Shaping a minibinder for a KH domain

A methionine, with its long, flexible, sulfur-bearing side chain, sits on a helix of our target, the KH domain of heterogeneous nuclear RNP K-like protein 2 from Vanderwaltozyma polyspora. It shares the binding site with leucines, tyrosines and an arginine.

Target sequence: EFKSIVKIPEAYVGAIVGRQGNRIANLRKYSKTKIVIEKRASEVSDDAERIFEIISNDIKNVELAESML

Starting minibinder, 76 residues: PTFQELFRSMLADLRRMVREGRSRDAIRARMLEFSRGIAREINPDGTQKERDGLVDFLMAVAELNYNNAAKALANQ

That methionine is M68. At the start, the binder meets it with F3 and F7 from helix 1 and with F57 and V61 from helix 3. Each step below makes its replacements in the best design so far and is compared with that design. Every structure and binding effect described here is a computed prediction, not a measurement.

Problem: Binder Q4 rests on target L64, while binder F57 lies against the target's R23, N26, L27, Y30 and M68. What does Q4→H + F57→Q do?

Solution: Predicted binding is weaker. H4 touches target K60 and L64, but Q57 reaches only R23. A polar amide is probably a poor substitute for a hydrophobic ring here, though the pair leaves the blame uncertain.

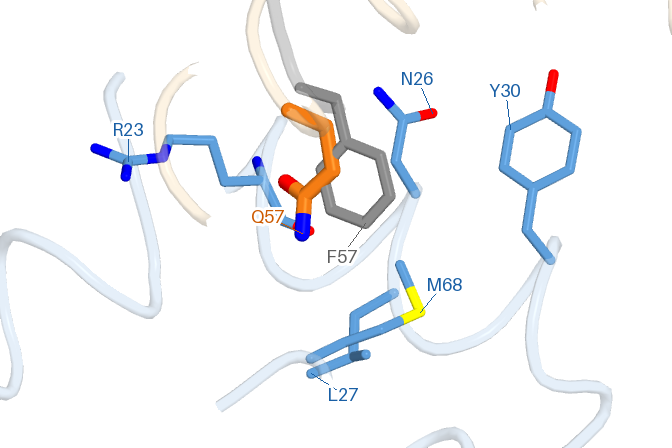
F57→Q beside target R23, N26, L27, Y30 and M68, with the old side chain gray, the new one orange and target residues blue. Only one of the repeated predictions is pictured each time, with dashes for its possible hydrogen bonds; the text follows the consensus of the predictions, so the two can differ.

Problem: Binder R8, on helix 1, donates a hydrogen bond to the backbone of target K60, and F57 covers the patch around target L27. How does R8→E + F57→I fare?

Solution: It ranks lower, and its modelled placement is too uncertain to read. Glutamate cannot donate that hydrogen bond, and isoleucine has a different shape from phenylalanine, so either could contribute.

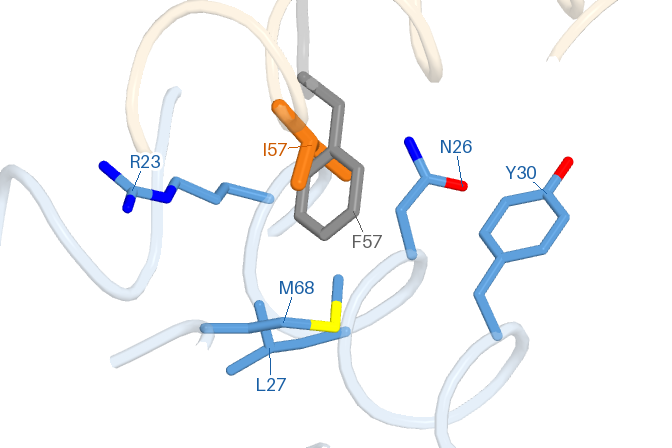
F57→I with target R23, N26, L27, Y30 and M68.

Problem: Binder L64, farther along helix 3 than F57 and its patch, touches target L69. What about F57→I + L64→F?

Solution: The pair is expected to reduce affinity sharply. No reliable arrangement of the complex emerges, so contacts cannot explain the loss.

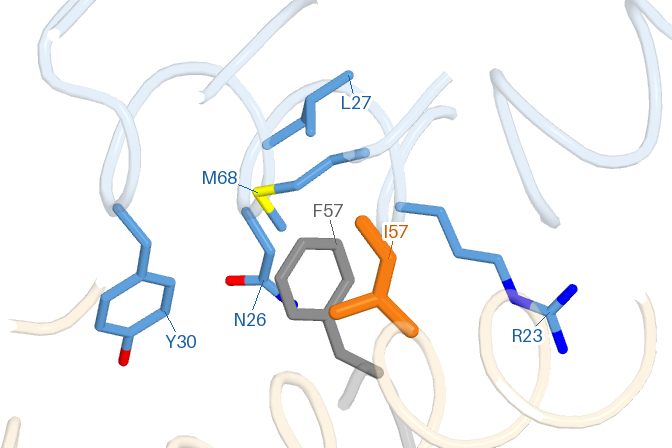
F57→I among target R23, N26, L27, Y30 and M68.

Problem: What happens with F57→Q alone, replacing the binder's ring between target R23, L27, Y30 and M68?

Solution: The variant is predicted to bind far more weakly, with no dependable binding geometry. This isolates position 57 and suggests that it needs a hydrophobic side chain. The milder loss in the first step hints that H4 partly compensates.

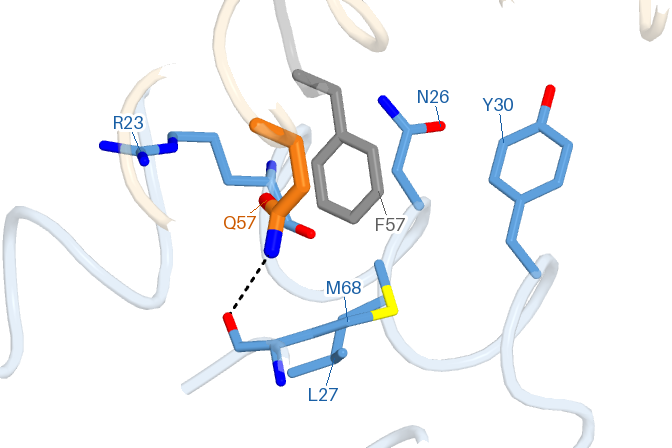
F57→Q facing target R23, N26, L27, Y30 and M68.

Problem: Binder L54, on helix 3, leans on target Y30. What follows from L54→G?

Solution: The replacement is predicted to weaken binding. G54 hardly reaches Y30, and the lost packing on that ring is the likely cost. Glycine may also loosen the helix.

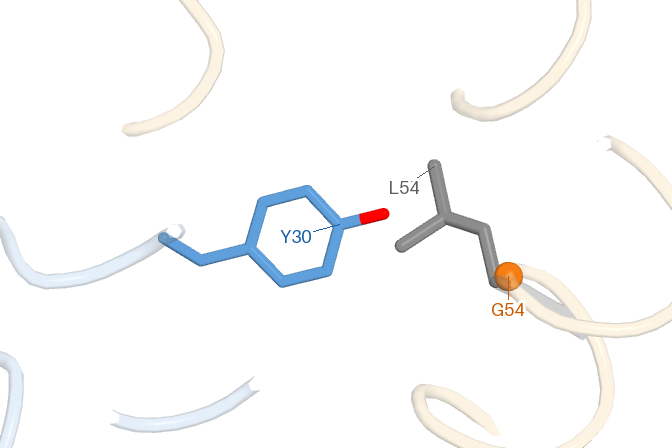
L54→G next to target Y30.

Problem: Binder F7 covers target L64 and M68, while binder G53, on helix 3, only grazes target N26. How does F7→T + G53→N compare?

Solution: It ranks far lower, and the new contacts cannot be assigned with confidence. Small, polar threonine may suit that hydrophobic surface poorly, but N53 could also be responsible.

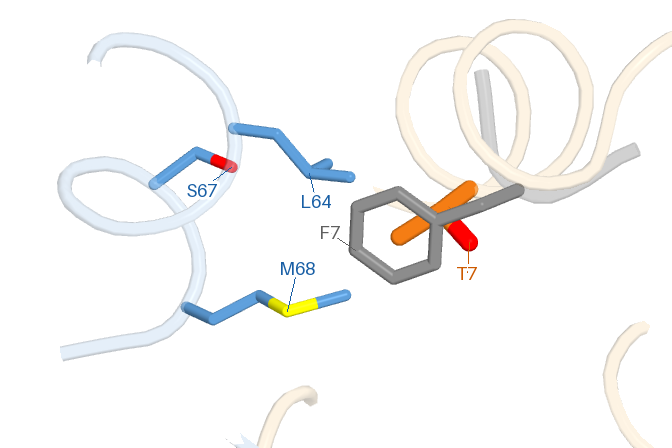
F7→T with target L64, S67 and M68.

Problem: Binder G53 offers target N26 no side chain, and F57 spans the surface from target R23 to Y30 and M68. What does G53→S + F57→L bring?

Solution: Predicted binding is much stronger, and both replacements are carried forward. S53 hydrogen bonds to N26 through side chain and backbone, while L57 fits against target N26, L27 and M68. Binder I42 now meets Y30, and binder D56 forms a salt bridge with R23. Leucine may let the helix settle while serine secures it, but their shares cannot be separated.

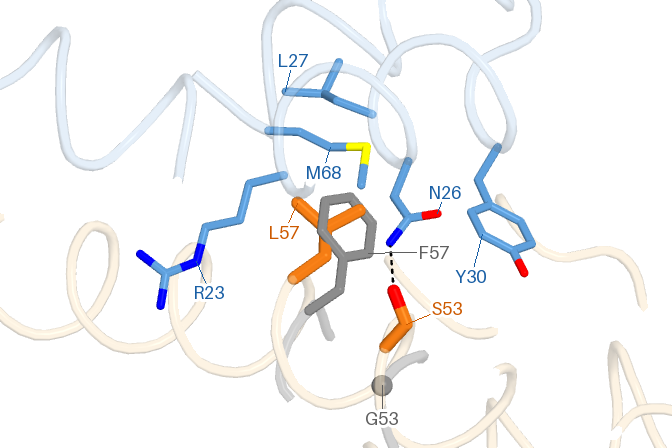
G53→S + F57→L with target R23, N26, L27, Y30 and M68.

Problem: Binder N67, late in helix 3, has no lasting contact with the target. What is the effect of N67→H?

Solution: It is expected to enhance affinity, and H67 joins the best design so far. Histidine hydrogen bonds to target Y12, probably helped by its longer reach. Elsewhere, binder N43 gains a hydrogen bond to target Y30, and binder N65 recovers its bond to the backbone of target S67.

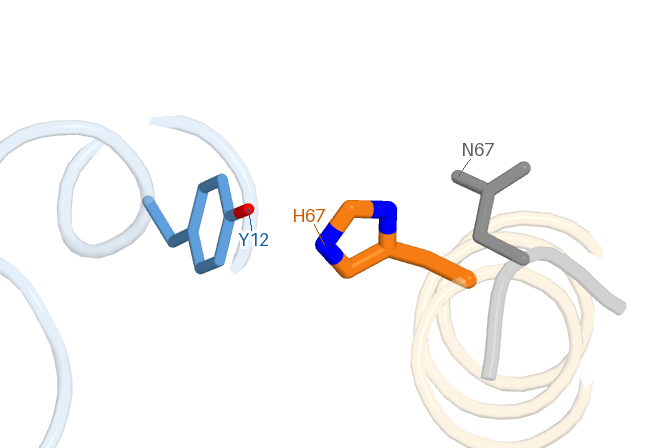
N67→H beside target Y12.

Problem: Binder L57 now touches target R23, N26, L27 and M68, and N65, on the same helix, bonds to the target's S67 backbone. Where does L57→V + N65→M land?

Solution: It ranks much lower. V57 reaches only R23 and N26, M65 trades the hydrogen bond for packing on M68, and binder N43 loses its bond to target Y30. Valine may be too short, and methionine lacks a side-chain donor; either could matter.

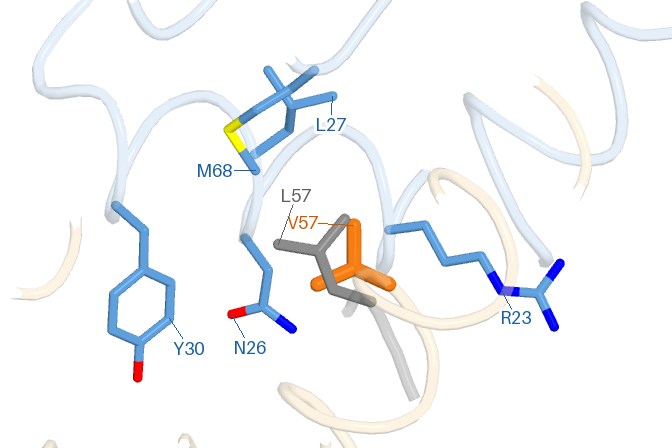
L57→V with target R23, N26, L27, Y30 and M68.

Problem: Binder F3 sits against target Y30, L64 and M68, and binder L54 also presses on Y30. What comes of F3→V + L54→Y?

Solution: Predicted binding is far weaker. V3 has no stable contact, and Y54 only brushes target N26. Binder L64 picks up target I16, but the binder also loses contacts made by F7, N43 and L57. Uncovering Y30 from both helices is a plausible cause.

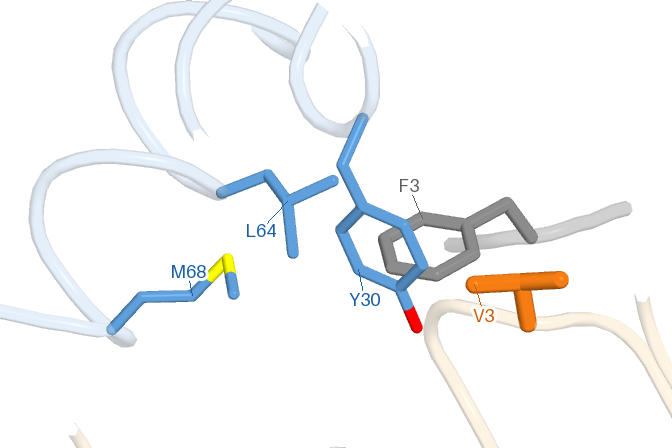
F3→V near target Y30, L64 and M68.

Problem: On helix 3, binder A60 touches target R23, and H67 hydrogen bonds to target Y12. How does A60→D + H67→W do?

Solution: The pair is predicted to weaken binding greatly. D60 forms a salt bridge with R23, but binder D56 loses its own, so the added charge seems merely to swap partners. W67 finds no steady contact, binder L57 leaves target L27, and binder N43 loses its bond to target Y30. Neither replacement can be singled out.

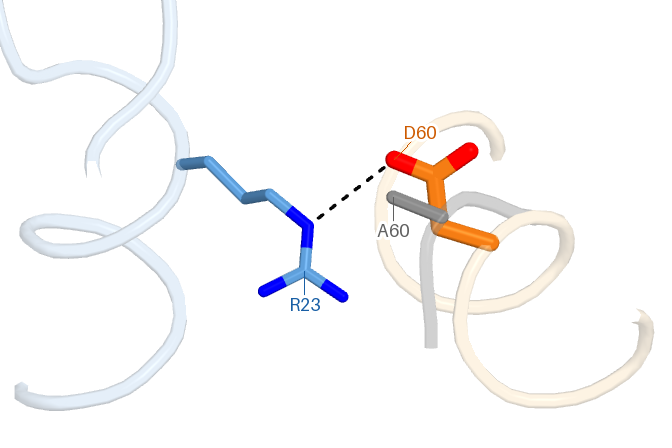
A60→D beside target R23.

Problem: With binder L57 against target R23, N26, L27 and M68, what does L57→Y do?

Solution: This design is predicted to bind much more weakly, and its position on the target is unresolved. Phenylalanine fits here in the starting design, so a ring is not excluded outright. The added hydroxyl, together with the bulk, may be the difficulty.

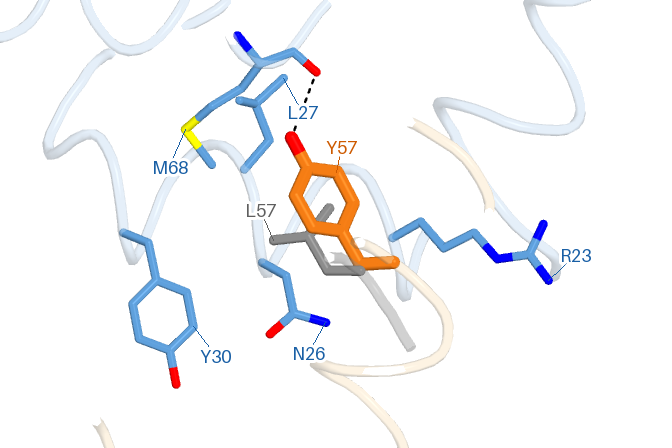
L57→Y among target R23, N26, L27, Y30 and M68.

Problem: Binder L64 lies against target Y12 and L69. How does L64→F fare on its own?

Solution: It ranks far lower. F64 keeps Y12 but loses L69, and the hydrogen bonds from binder Q4, N43 and N65 to the target disappear. The rigid ring may push the whole binder out of alignment.

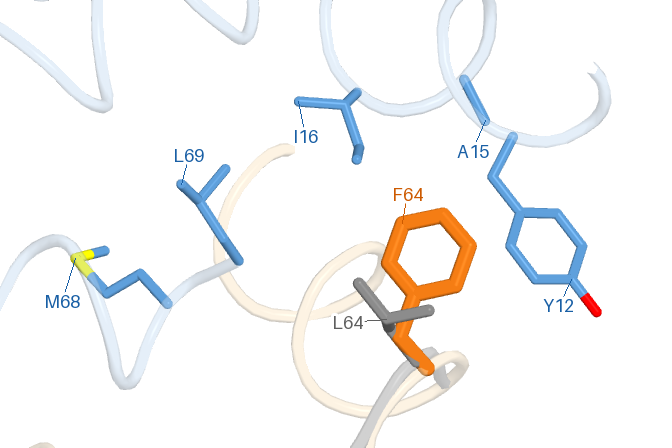
Binder L64→F with target Y12, A15, I16, M68 and L69.

Problem: Binder Q4 touches target L64 and bonds to the backbone of target K60, while F7 covers target L64, S67 and M68. What results from Q4→A + F7→V?

Solution: The variant is predicted to bind more tightly, so both replacements are kept. A4 still touches target L64, and V7 touches target L64 and M68. Binder L11 gains target S67, binder L64 gains target I16, and binder N65 bonds to the M68 backbone, although binder L57 leaves M68. Smaller nonpolar side chains may together let helix 1 sit closer.

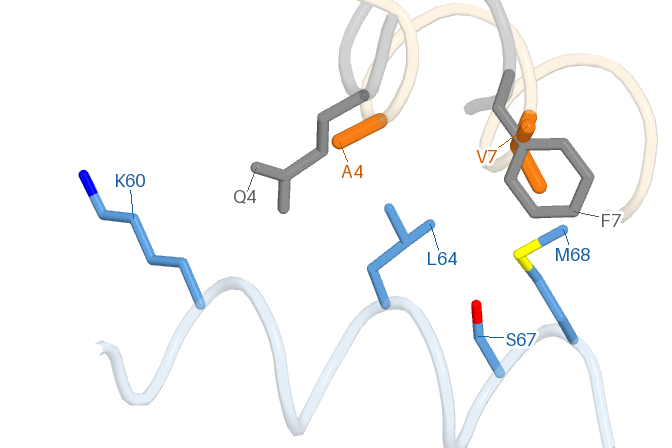
Q4→A + F7→V with target K60, L64, S67 and M68.

Problem: Binder L64 now nestles among target I8, Y12, I16 and L69. What happens with L64→R?

Solution: Predicted binding is about the same, and leucine stays. R64 packs against I16 and L69 and hydrogen bonds to the backbone of target M68 and L69. Binder S53 and L57 gain contacts, while binder L11, N43 and N65 lose some. The gains and losses appear to cancel.

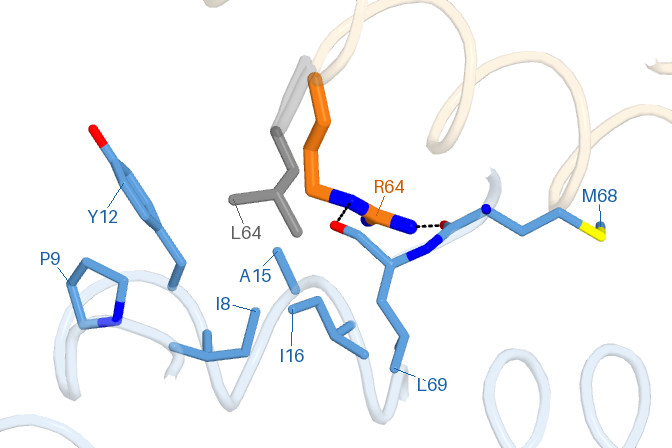
Binder L64→R with target I8, Y12, I16, M68 and L69.

Problem: Binder N43, in a loop, hydrogen bonds to target Y30. What does N43→L change?

Solution: Expected affinity is essentially unchanged, and asparagine is retained. L43 only skims Y30, which suggests the hydrogen bond is worth little, perhaps because water competes for it.

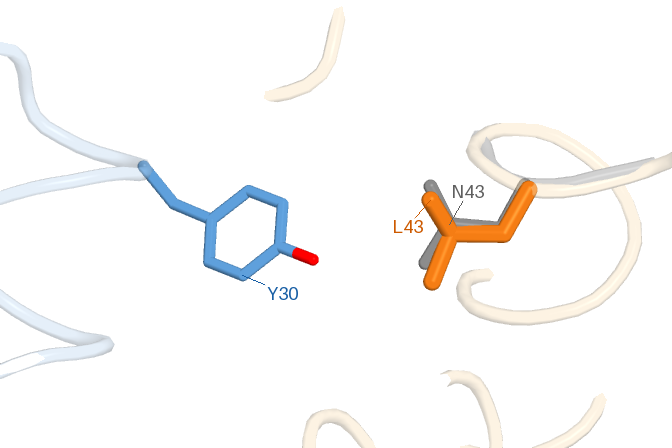
N43→L next to target Y30.

Problem: Binder F3 still contacts target Y30, L64 and M68. What is the effect of F3→V alone?

Solution: It is expected to reduce affinity substantially. V3 holds only target L64, and the packing of binder V7, L11, N43 and L64 shifts. Valine seems too small to bridge Y30 and M68 as the ring does.

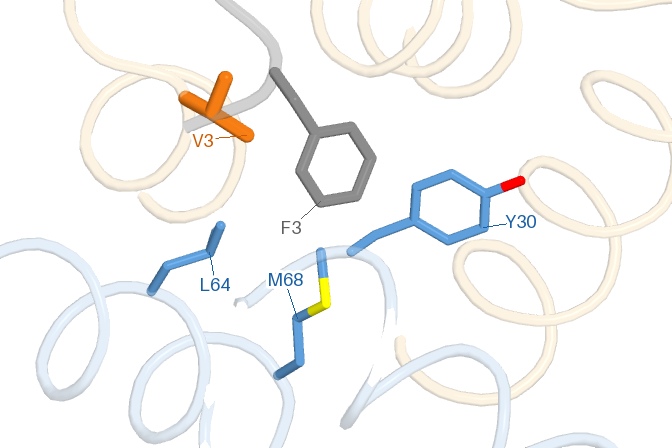
F3→V facing target Y30, L64 and M68.

Problem: Binder L57 meets target R23, N26 and L27, and binder L64 meets target I8, Y12, I16 and L69. How does L57→E + L64→Y compare?

Solution: It ranks far lower, with no trustworthy model of the contacts. A charge against L27 and a ring at binder position 64 both echo earlier losses, so either or both may be the cause.

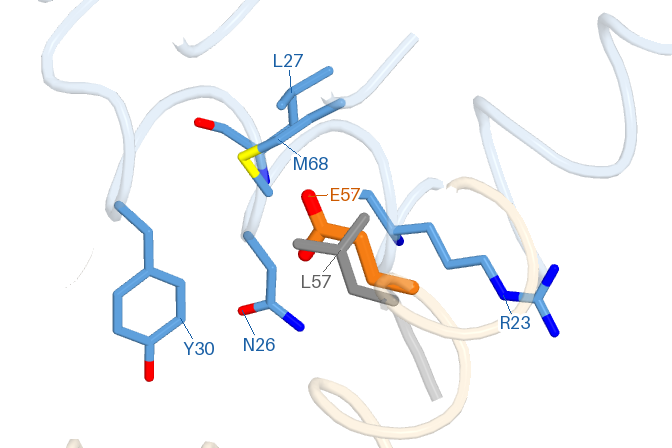
L57→E with target R23, N26, L27, Y30 and M68.

Problem: Binder V61, midway along helix 3, rests on target M68. What does V61→Y do?

Solution: Predicted binding is much weaker. Yet Y61 touches target I16, L27, M68 and L69 and bonds to the I16 backbone, while binder L57 regains M68 and binder H67 bonds to target Y12. These contacts do not explain the result, though crowding by the large ring is one possibility.

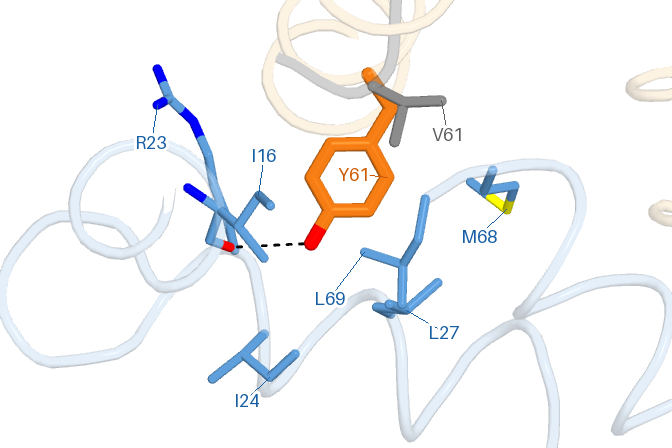
V61→Y among target I16, R23, I24, L27, M68 and L69.

The best design overall carries Q4→A + F7→V + G53→S + F57→L + N67→H. It ranks far higher than the start, and its interface is predicted with confidence.

Final sequence: PTFAELVRSMLADLRRMVREGRSRDAIRARMLEFSRGIAREINPDGTQKERDSLVDLLMAVAELNYHNAAKALANQ

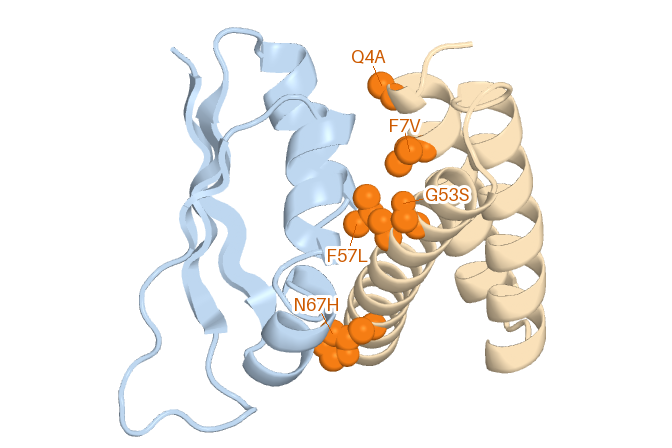
The final complex, with the target pale blue, the binder pale orange and the side chains that differ from the start as orange spheres.

The predictions favor a binder that covers the target's L27, Y30 and M68 with hydrophobic side chains of well-matched size. On binder helix 1, that means a large ring at position 3, with small nonpolar residues at 4 and 7, which are favored as a pair. On helix 3, it means leucine at 54 and 57 and compact valine at 61. Binder position 64 takes leucine against target I16 and L69, though flexible arginine does about as well.

Around this core, the favored design places polar partners: binder S53 for target N26, D56 for target R23, and N65 for the backbone of target S67 and M68. Histidine at binder position 67 extends the interface to target Y12, while the hydrogen bond from binder N43 appears dispensable.

The predictions argue against shrinking binder F3 or L54, placing polar or charged side chains at 57, and putting aromatic rings at 61 or 64. Isoleucine and valine at 57 also look unfavorable, though each is seen only alongside another replacement. On this target, a side chain that adds contacts can still weaken predicted binding, so each is best judged by the fit of the whole interface.